# Side-chain recognition between a minibinder and tRNA-specific adenosine deaminase

The target is a bacterial tRNA-specific adenosine deaminase.

Target sequence: MKVSDDLWYMQMALEEANRAYKLDEVPIGAVIVGPQGEVLAKECNFKEKNNDPCGHAEILAIKAAAQKIGDWRLINSTLYVTLEPCPMCLAAMVQARVKRVVFGAYDSKGGALSLNYNLYKDNRLNHAFKVTGGILHFECSKLLSTFFREKRGKYSYKQG

Starting minibinder: DYIEEAIERAGKAAYLVEENDYLSDKEKKEYRKAYLEMMKAIKKFEEEPDNPEAVKEFKKQLKKAGKLAESKLAKAKRKERRRQ

Backbone model:
Amino acid sequence: MKVSDDLWYMQMALEEANRAYKLDEVPIGAVIVGPQGEVLAKECNFKEKNNDPCGHAEILAIKAAAQKIGDWRLINSTLYVTLEPCPMCLAAMVQARVKRVVFGAYDSKGGALSLNYNLYKDNRLNHAFKVTGGILHFECSKLLSTFFREKRGKYSYKQG
Amino acid sequence: DYIEEAIERAGKAAYLVEENDYLSDKEKKEYRKAYLEMMKAIKKFEEEPDNPEAVKEFKKQLKKAGKLAESKLAKAKRKERRRQ
């Protein structure tokens, strides 16, 4: 028995973030869930290996889910991501017509909501969606801080 | 539902506390500990959903984390106003 569906699916996204960690990618994971609760995509950050500046977990998950259902419109879907989506990804979610977005850790430096790029509720756009944040905030942010700390540790003796 | 909303509020509060310039590292650590104790109680409840002590402990830890977040953020807001 699960306490909530959001907690369950965010833990699944966190598993994808751990997969990125093991691949030496920034540990961000995303899961897209369809209207009947079916998992349409599970993806993690994949920028370094593919030399893809847009290789965010959200973008990869949107593309994979669209291919799976045979439609670019992810109608009535929920997207779970371990880090507050950047403005690029928020715009992609508008394009994909997602119904709801749930994120884990807030990102004061790059997160769209934190930077006041609130595309999900901009009434000038032809699609809006609900955003919920902070689900497993510490768990998601700890994985990221651990990753970046290890990166600095690999080079810290040179900076002295 | 009630539990989902409480988890969301606790996570947003975690961010607001961690990023606050008017709270000490000790105050931030106090909230983090309360949050993690709440999440531990949630995990226990998931493992033993028919255990009344698990339900009781979850509700206790949720209330504790919520009160602590409110106290810290209110204190920080008073400090911010005095410096402006």

All structures and binding effects described here are computed predictions; none has been measured.

## The two binder helices

The first variant, Y15F/E46D, leaves predicted binding essentially unchanged. Binder F15, on helix 1, rests against target Y106, S108 and H137 as the tyrosine does, so the hydroxyl appears dispensable. On helix 2, the shorter D46 still touches target V3 but loses the glutamate's hydrogen bond to the V3 backbone and its contact with target K2. The starting design remains the current lead.

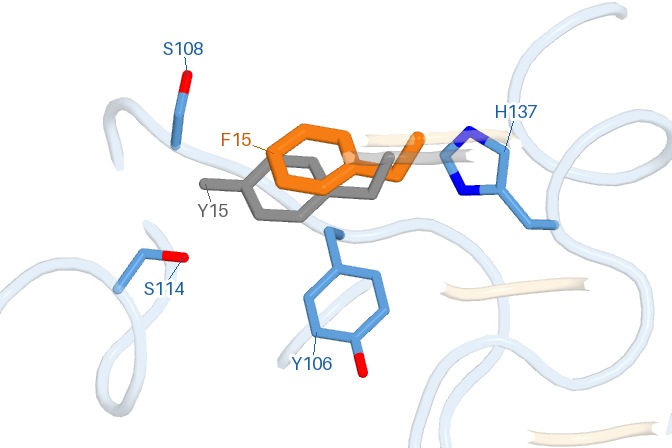
Y15F beside target Y106, S108 and H137, with the old side chain in gray, the new one in orange and target residues in blue. Each close-up shows one of several predicted models, with close polar atoms joined by dashes; some don't hold up in repeat predictions, and the text doesn't count them.

With E8I/R32Y/Y35N, the modelled interaction gets weaker. In the current lead, E8 lies against target T132, while binder R32 and Y35 both meet target F138. The variant cannot be placed reliably on the target, so its contacts are unknown. One plausible cost is that a small, polar asparagine covers a phenyl ring less well than tyrosine does.

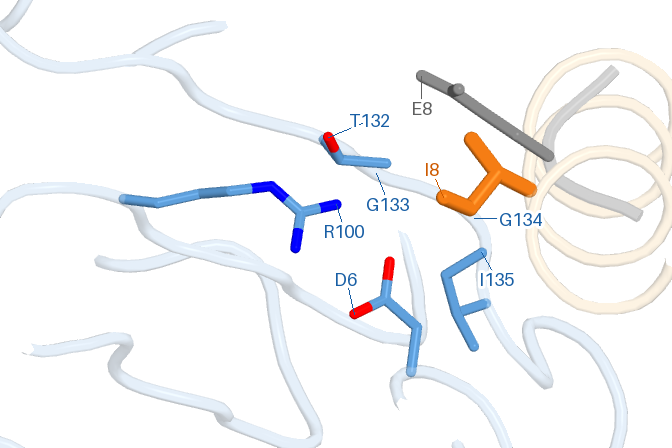
E8I, overlaid on the earlier design's pose, near target T132, G133 and G134.

E8M/A14S also reduces predicted binding, and its position on the target is uncertain. Binder A14 normally sits against the rings of target H137 and F138, where a serine hydroxyl might lack a partner. Methionine at binder position 8 may also be a poor match for the area around target T132.

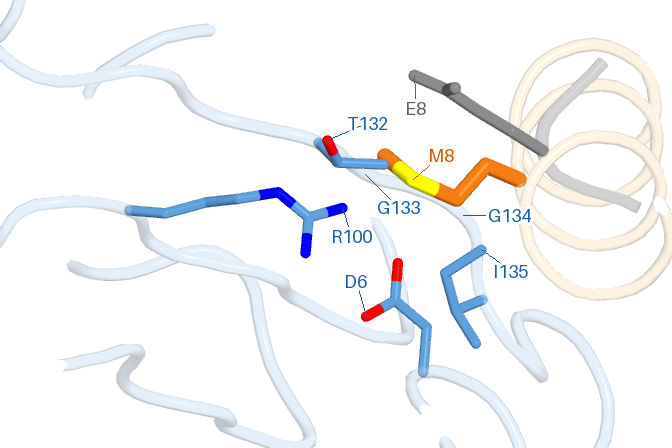
E8M, superimposed on the earlier pose, with target T132, G133 and G134.

The swaps A14W/E18L weaken the modelled interaction. Both original residues touch target F138, and adding hydrophobic surface beside an aromatic ring is often useful. Here no dependable binding arrangement emerges, perhaps because tryptophan is too large for the space that alanine occupies.

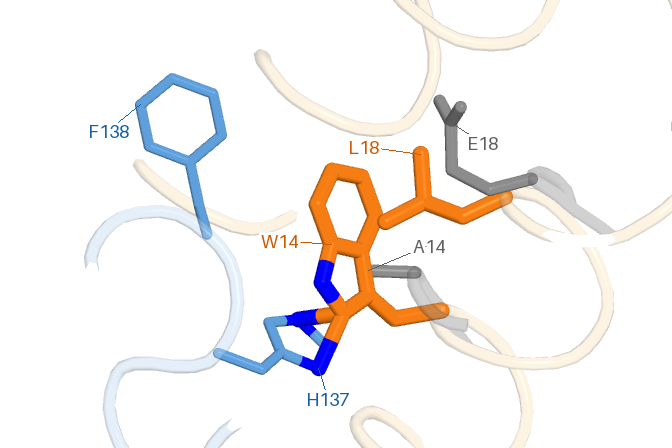
A14W and E18L beside target H137 and F138.

For Y35F/E46Y, predicted binding is reduced, and the new contacts are unresolved. The first swap removes the hydroxyl from a binder ring that meets target F138. The second replaces the carboxylate that hydrogen-bonds to the backbone of target V3 with a bulky ring. Either loss could matter.

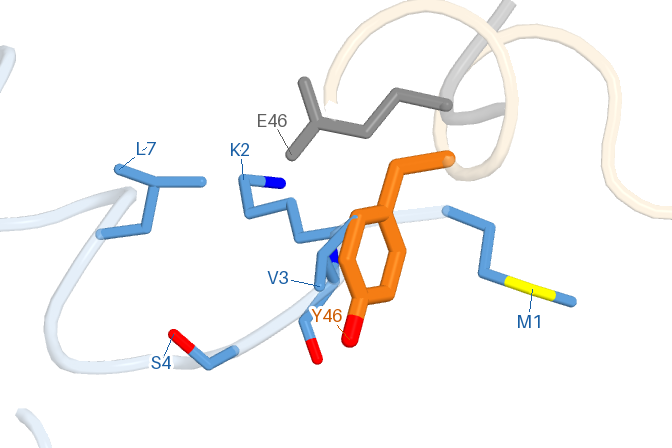
E46Y, laid onto the earlier pose, near target K2, V3 and S4.

A14G/Y35F gives a weaker modelled interaction, again without a trustworthy placement. Glycine removes the methyl group that touches target H137 and F138, and it tends to destabilize helices. Y35F is shared with the preceding variant, however, so glycine need not be the cause.

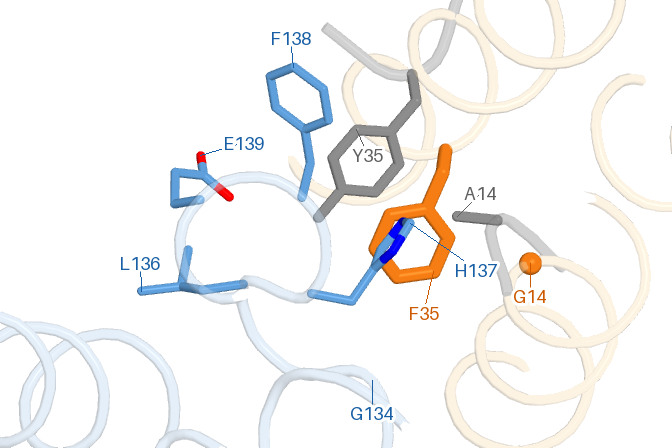
Y35F and A14G with target G134, H137 and F138.

Combining E4H/E18A/Y35F reduces predicted binding. Binder E4 lies near target D6, so histidine should ease a repulsion between acids, while A18 shortens a side chain that reaches target F138. The complex is too uncertain to confirm either effect. The recurrence of Y35F in weaker variants suggests a role for the hydroxyl, although the swap is never isolated.

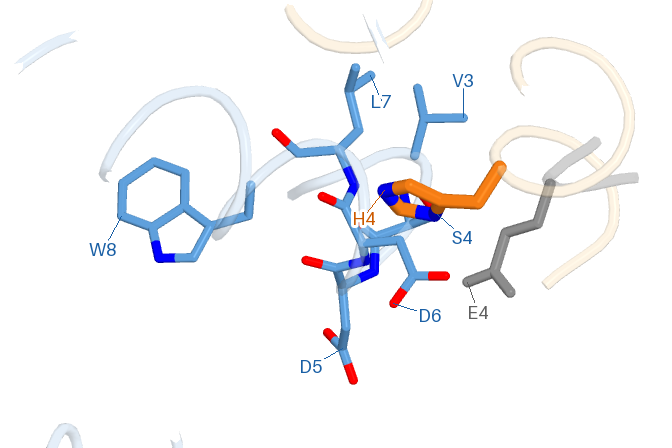
E4H, overlaid on the earlier pose, near target S4, D5 and D6.

## Around target F138 and the Y106 loop

D21P/R32K improves predicted binding and becomes the current lead. Binder K32 lies against target F138 as the arginine does, and loop position 21 has no persistent target contact before or after. Binder E18 even stops packing against that ring. The contacts do not explain the gain; proline may stiffen the loop, but neither swap can be credited alone.

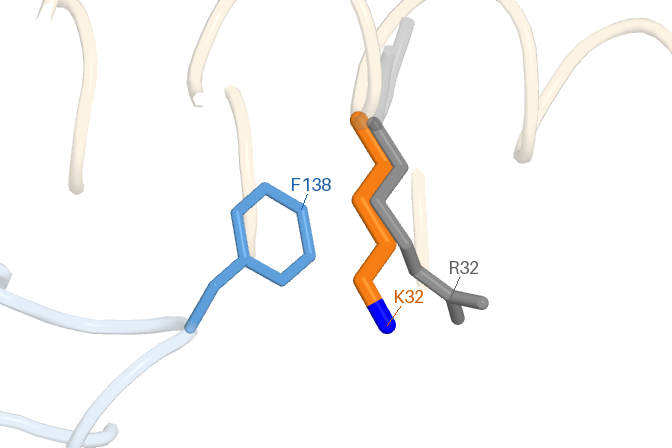
R32K beside target F138.

On this background, Y15Q/E18Q makes the modelled interaction weaker. Binder Q15 keeps contact with target Y106 but gives up target S108 and H137. Binder Q18 retains the glutamate's hydrogen bond to target H137 and adds one to target S141. The binder also shifts: its E8 and Y35 gain hydrogen bonds to target Y106 and G134, while its E4 and I7 lose contact with target S4 and L7. New hydrogen bonds evidently do not guarantee a better overall fit, and neither swap is kept.

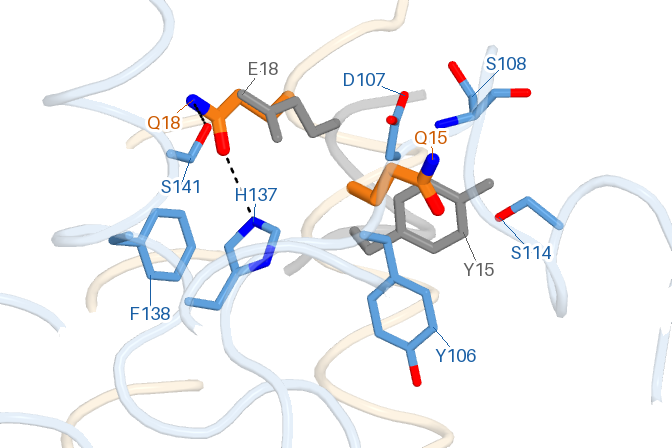
Y15Q and E18Q with target Y106, S108, H137 and S141.

With E8S/Y15Q, the modelled interaction gets much stronger, and this variant becomes the current lead. Where binder E8 rests on target T132, S8 hydrogen-bonds to the backbone of target G133, and its own backbone bonds to target Y106. Binder Q15 touches target Y106 and S108 but lacks the tyrosine's contact with target H137. Elsewhere, binder E4 moves from target S4 to T132 and forms a salt bridge with target R100. Binder I7 gains contact with target V3, while it and binder M39 leave target L7.

Because Y15Q also occurs in the preceding, weaker variant, the comparison points toward binder S8, the retention of E18, or both. A small serine plausibly lets helix 1 approach the target backbone closely while supplying a hydrogen-bonding group.

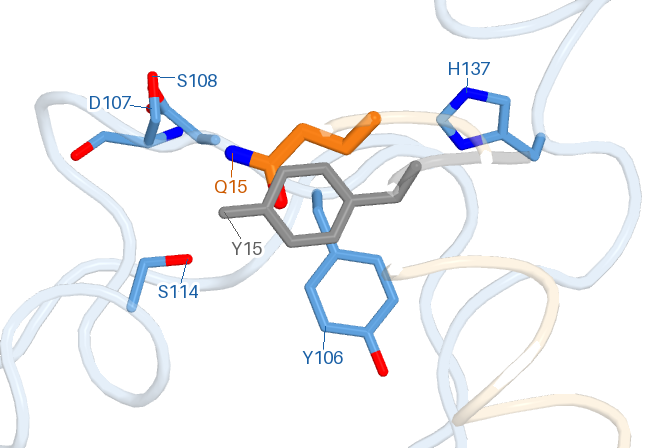
Y15Q beside target Y106, S108 and H137.

## The target's N-terminus and binder helix 2

E4R/Y31M greatly reduces predicted binding. Binder position 4 lies between opposite charges, target D6 and R100. Arginine forms a salt bridge with the former and hydrogen-bonds to the backbone of target M1 and K2, but it turns attraction to target R100 into repulsion. Binder A14 also loses contact with target H137, which binder Y35 now touches. Position 31 has no lasting target contact with either side chain, though it could affect the binder's own packing.

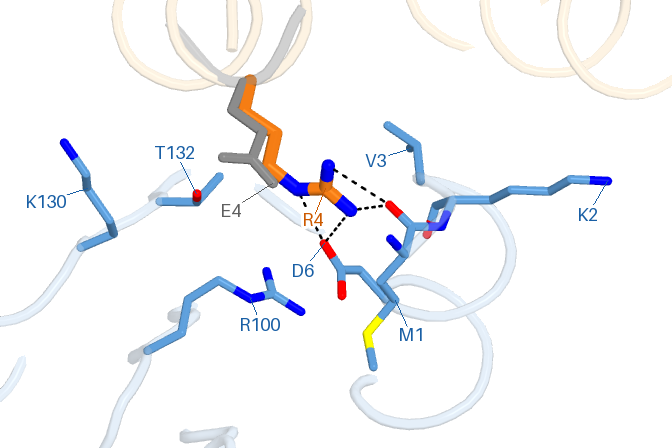
E4R among target M1, K2, D6 and R100.

After A14V/E46L, the modelled interaction is much weaker, with no reliable placement. In the current lead, E46 hydrogen-bonds to the backbone of both target V3 and S4, which a leucine side chain cannot do. The branched valine may also crowd target H137 and F138, and it suits a helix less well than alanine.

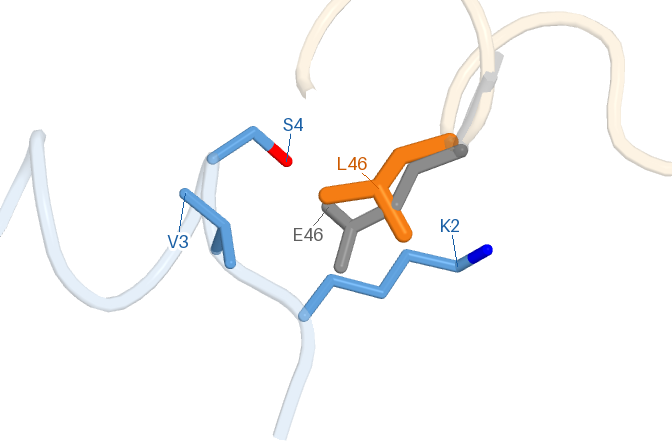
E46L, superimposed on the earlier pose, beside target K2, V3 and S4.

S8I/Y31H/K32Q sharply reduces predicted binding and leaves the geometry uncertain. Isoleucine removes the hydroxyl that bonds to target G133 and adds bulk, consistent with a preference for a small polar residue at binder position 8. Glutamine may also cover target F138 less well than lysine does, and the effect of binder H31 is unknown.

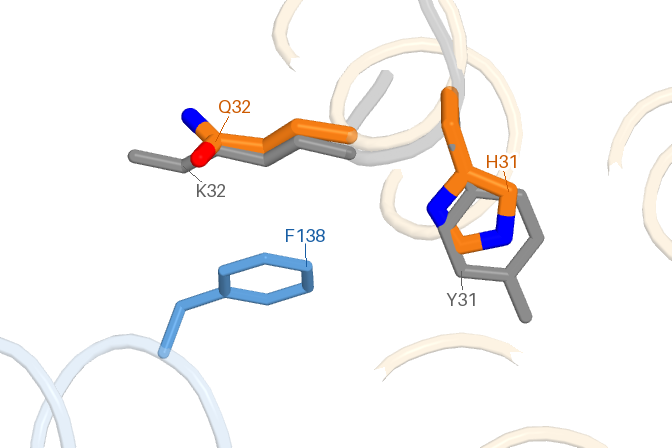
K32Q and Y31H, laid onto the earlier pose, with target F138.

The pair K32I/I42D makes the modelled interaction far weaker, and no clear arrangement is found. Binder I42 normally lies against target V3, so aspartate would bring a charge to a nonpolar contact. At position 32, isoleucine may lack the reach toward target F138 that lysine and arginine share.

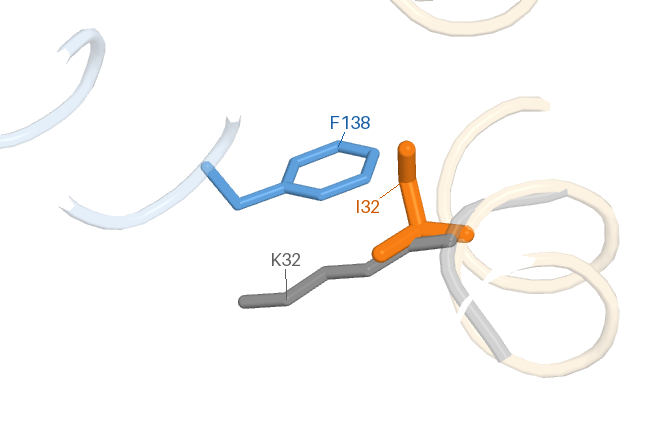
K32I, overlaid on the earlier pose, beside target F138.

For Y31W/E46D, predicted binding is greatly reduced. Binder D46 keeps its contacts with target K2 and V3, including the backbone hydrogen bond to V3, but loses the bond to target S4. Binder I7 also leaves target V3, and binder W31 makes no consistent target contact. E46D is tolerated alongside Y15F in the starting design, which lacks the bond to target S4. Glutamate's length may therefore matter more now, or tryptophan may disturb the binder itself.

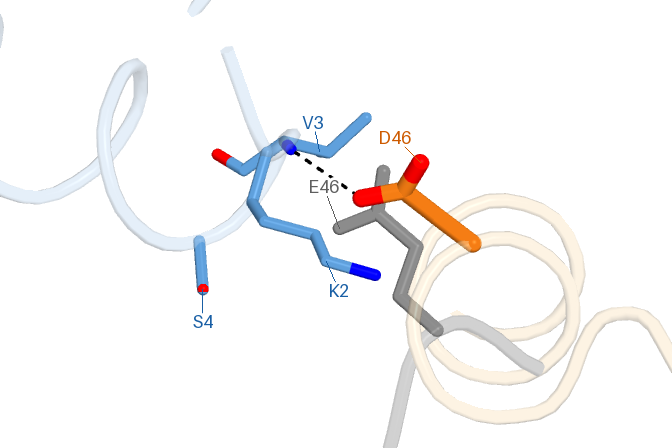
E46D beside target K2, V3 and S4.

I7L/Y35L/I42K weakens the modelled interaction by a wide margin, and its contacts cannot be assigned. In the current lead, I7 fits against target V3, G134 and I135, while binder Y35 both covers target F138 and hydrogen-bonds to the backbone of target G134. The leucines change the shape of the first residue and remove the ring and hydroxyl of the second. Lysine would also put a charge near target V3. The current lead stays as it is.

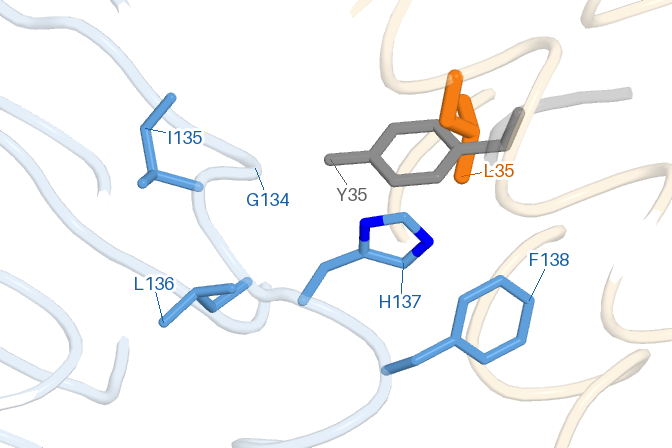
Y35L with target G134, H137 and F138.

## Near target D6, L7 and R100

With E4S/K12R/K43L, predicted binding is improved, and all three swaps pass into the current lead. Binder S4 only grazes target R100 and T132, giving up the salt bridge but also the repulsion from target D6. Binder R12 stays against target Y106 without the lysine's hydrogen bond to target S114. Binder L43 spreads across target V3, S4 and L7, where lysine meets only L7. Broader nonpolar contact and relief of charge conflict are both plausible contributors.

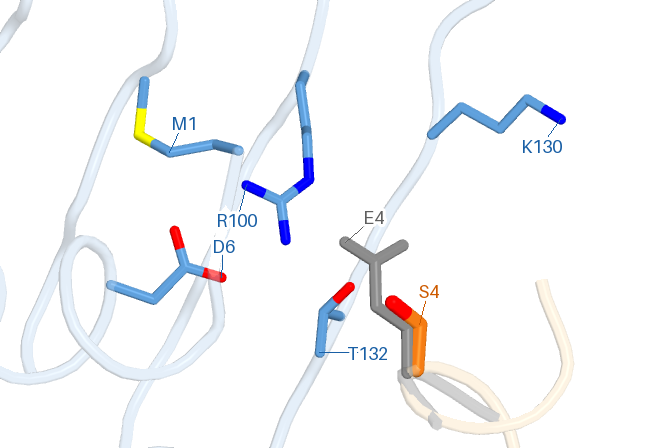
E4S near target D6, R100 and T132.

S4R/Y31M makes the modelled interaction weaker and is not kept. Binder R4 again pairs with target D6, bonds to the backbone of target M1 and K2, and touches target T132. It also approaches the positive charge of target R100, while binder E18 loses contact with target F138. Repulsion may outweigh the added bonds, but both variants with binder R4 also carry M31, so the two effects cannot be separated.

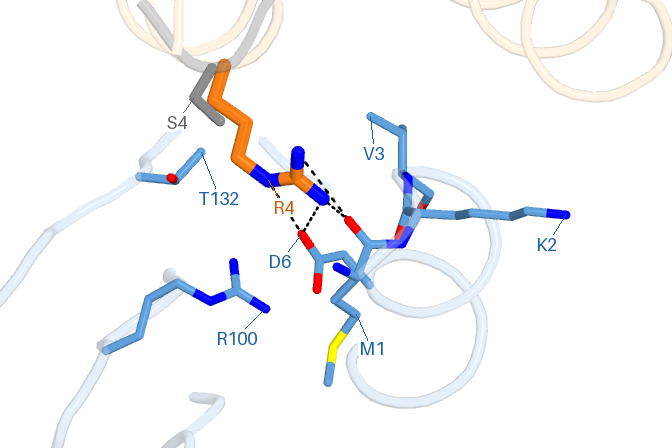
S4R among target M1, K2, D6 and R100.

## The interface as a whole

The best design overall carries E4S/E8S/K12R/Y15Q/D21P/R32K/K43L. Its predicted binding is much improved over the start, and its interface is modelled with confidence.

Final minibinder: DYISEAISRAGRAAQLVEENPYLSDKEKKEYKKAYLEMMKAILKFEEEPDNPEAVKEFKKQLKKAGKLAESKLAKAKRKERRRQ

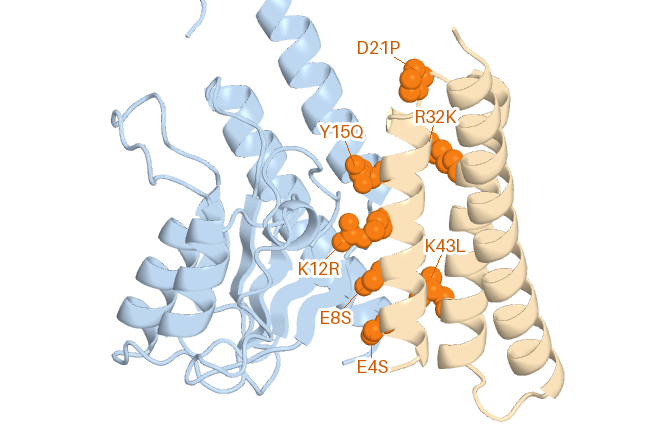
The whole final complex, with the target in pale blue, the binder in pale orange and side chains that differ from the start as orange spheres.

Along binder helix 1, the predictions favor a small hydrogen-bonding residue, S8, against the backbone of target G133, and a compact A14 against target H137 and F138. Binder E18 bonds to target H137 and joins binder K32 and Y35 around target F138. Position 32 appears to suit a long, flexible side chain, and position 35 a tyrosine that can also bond to target G134. Binder R12 and Q15 rest on target Y106, while binder Q15 and E19 hydrogen-bond to target S108.

Near the target's N-terminus, the predictions favor nonpolar binder residues I7, I42 and L43 around target V3, with binder E46 reaching the backbone of target V3 and S4. A small neutral residue suits binder position 4, between the target's opposing charges.

The predictions disfavor variants that put large nonpolar residues at binder position 8, replace A14, E18 or Y35, charge position 42, or remove the carboxylate at 46. Arginine at 4 and replacements for Y31 likewise occur only in variants with reduced predicted binding. Because every variant combines swaps, these preferences are inferences from the combinations tried.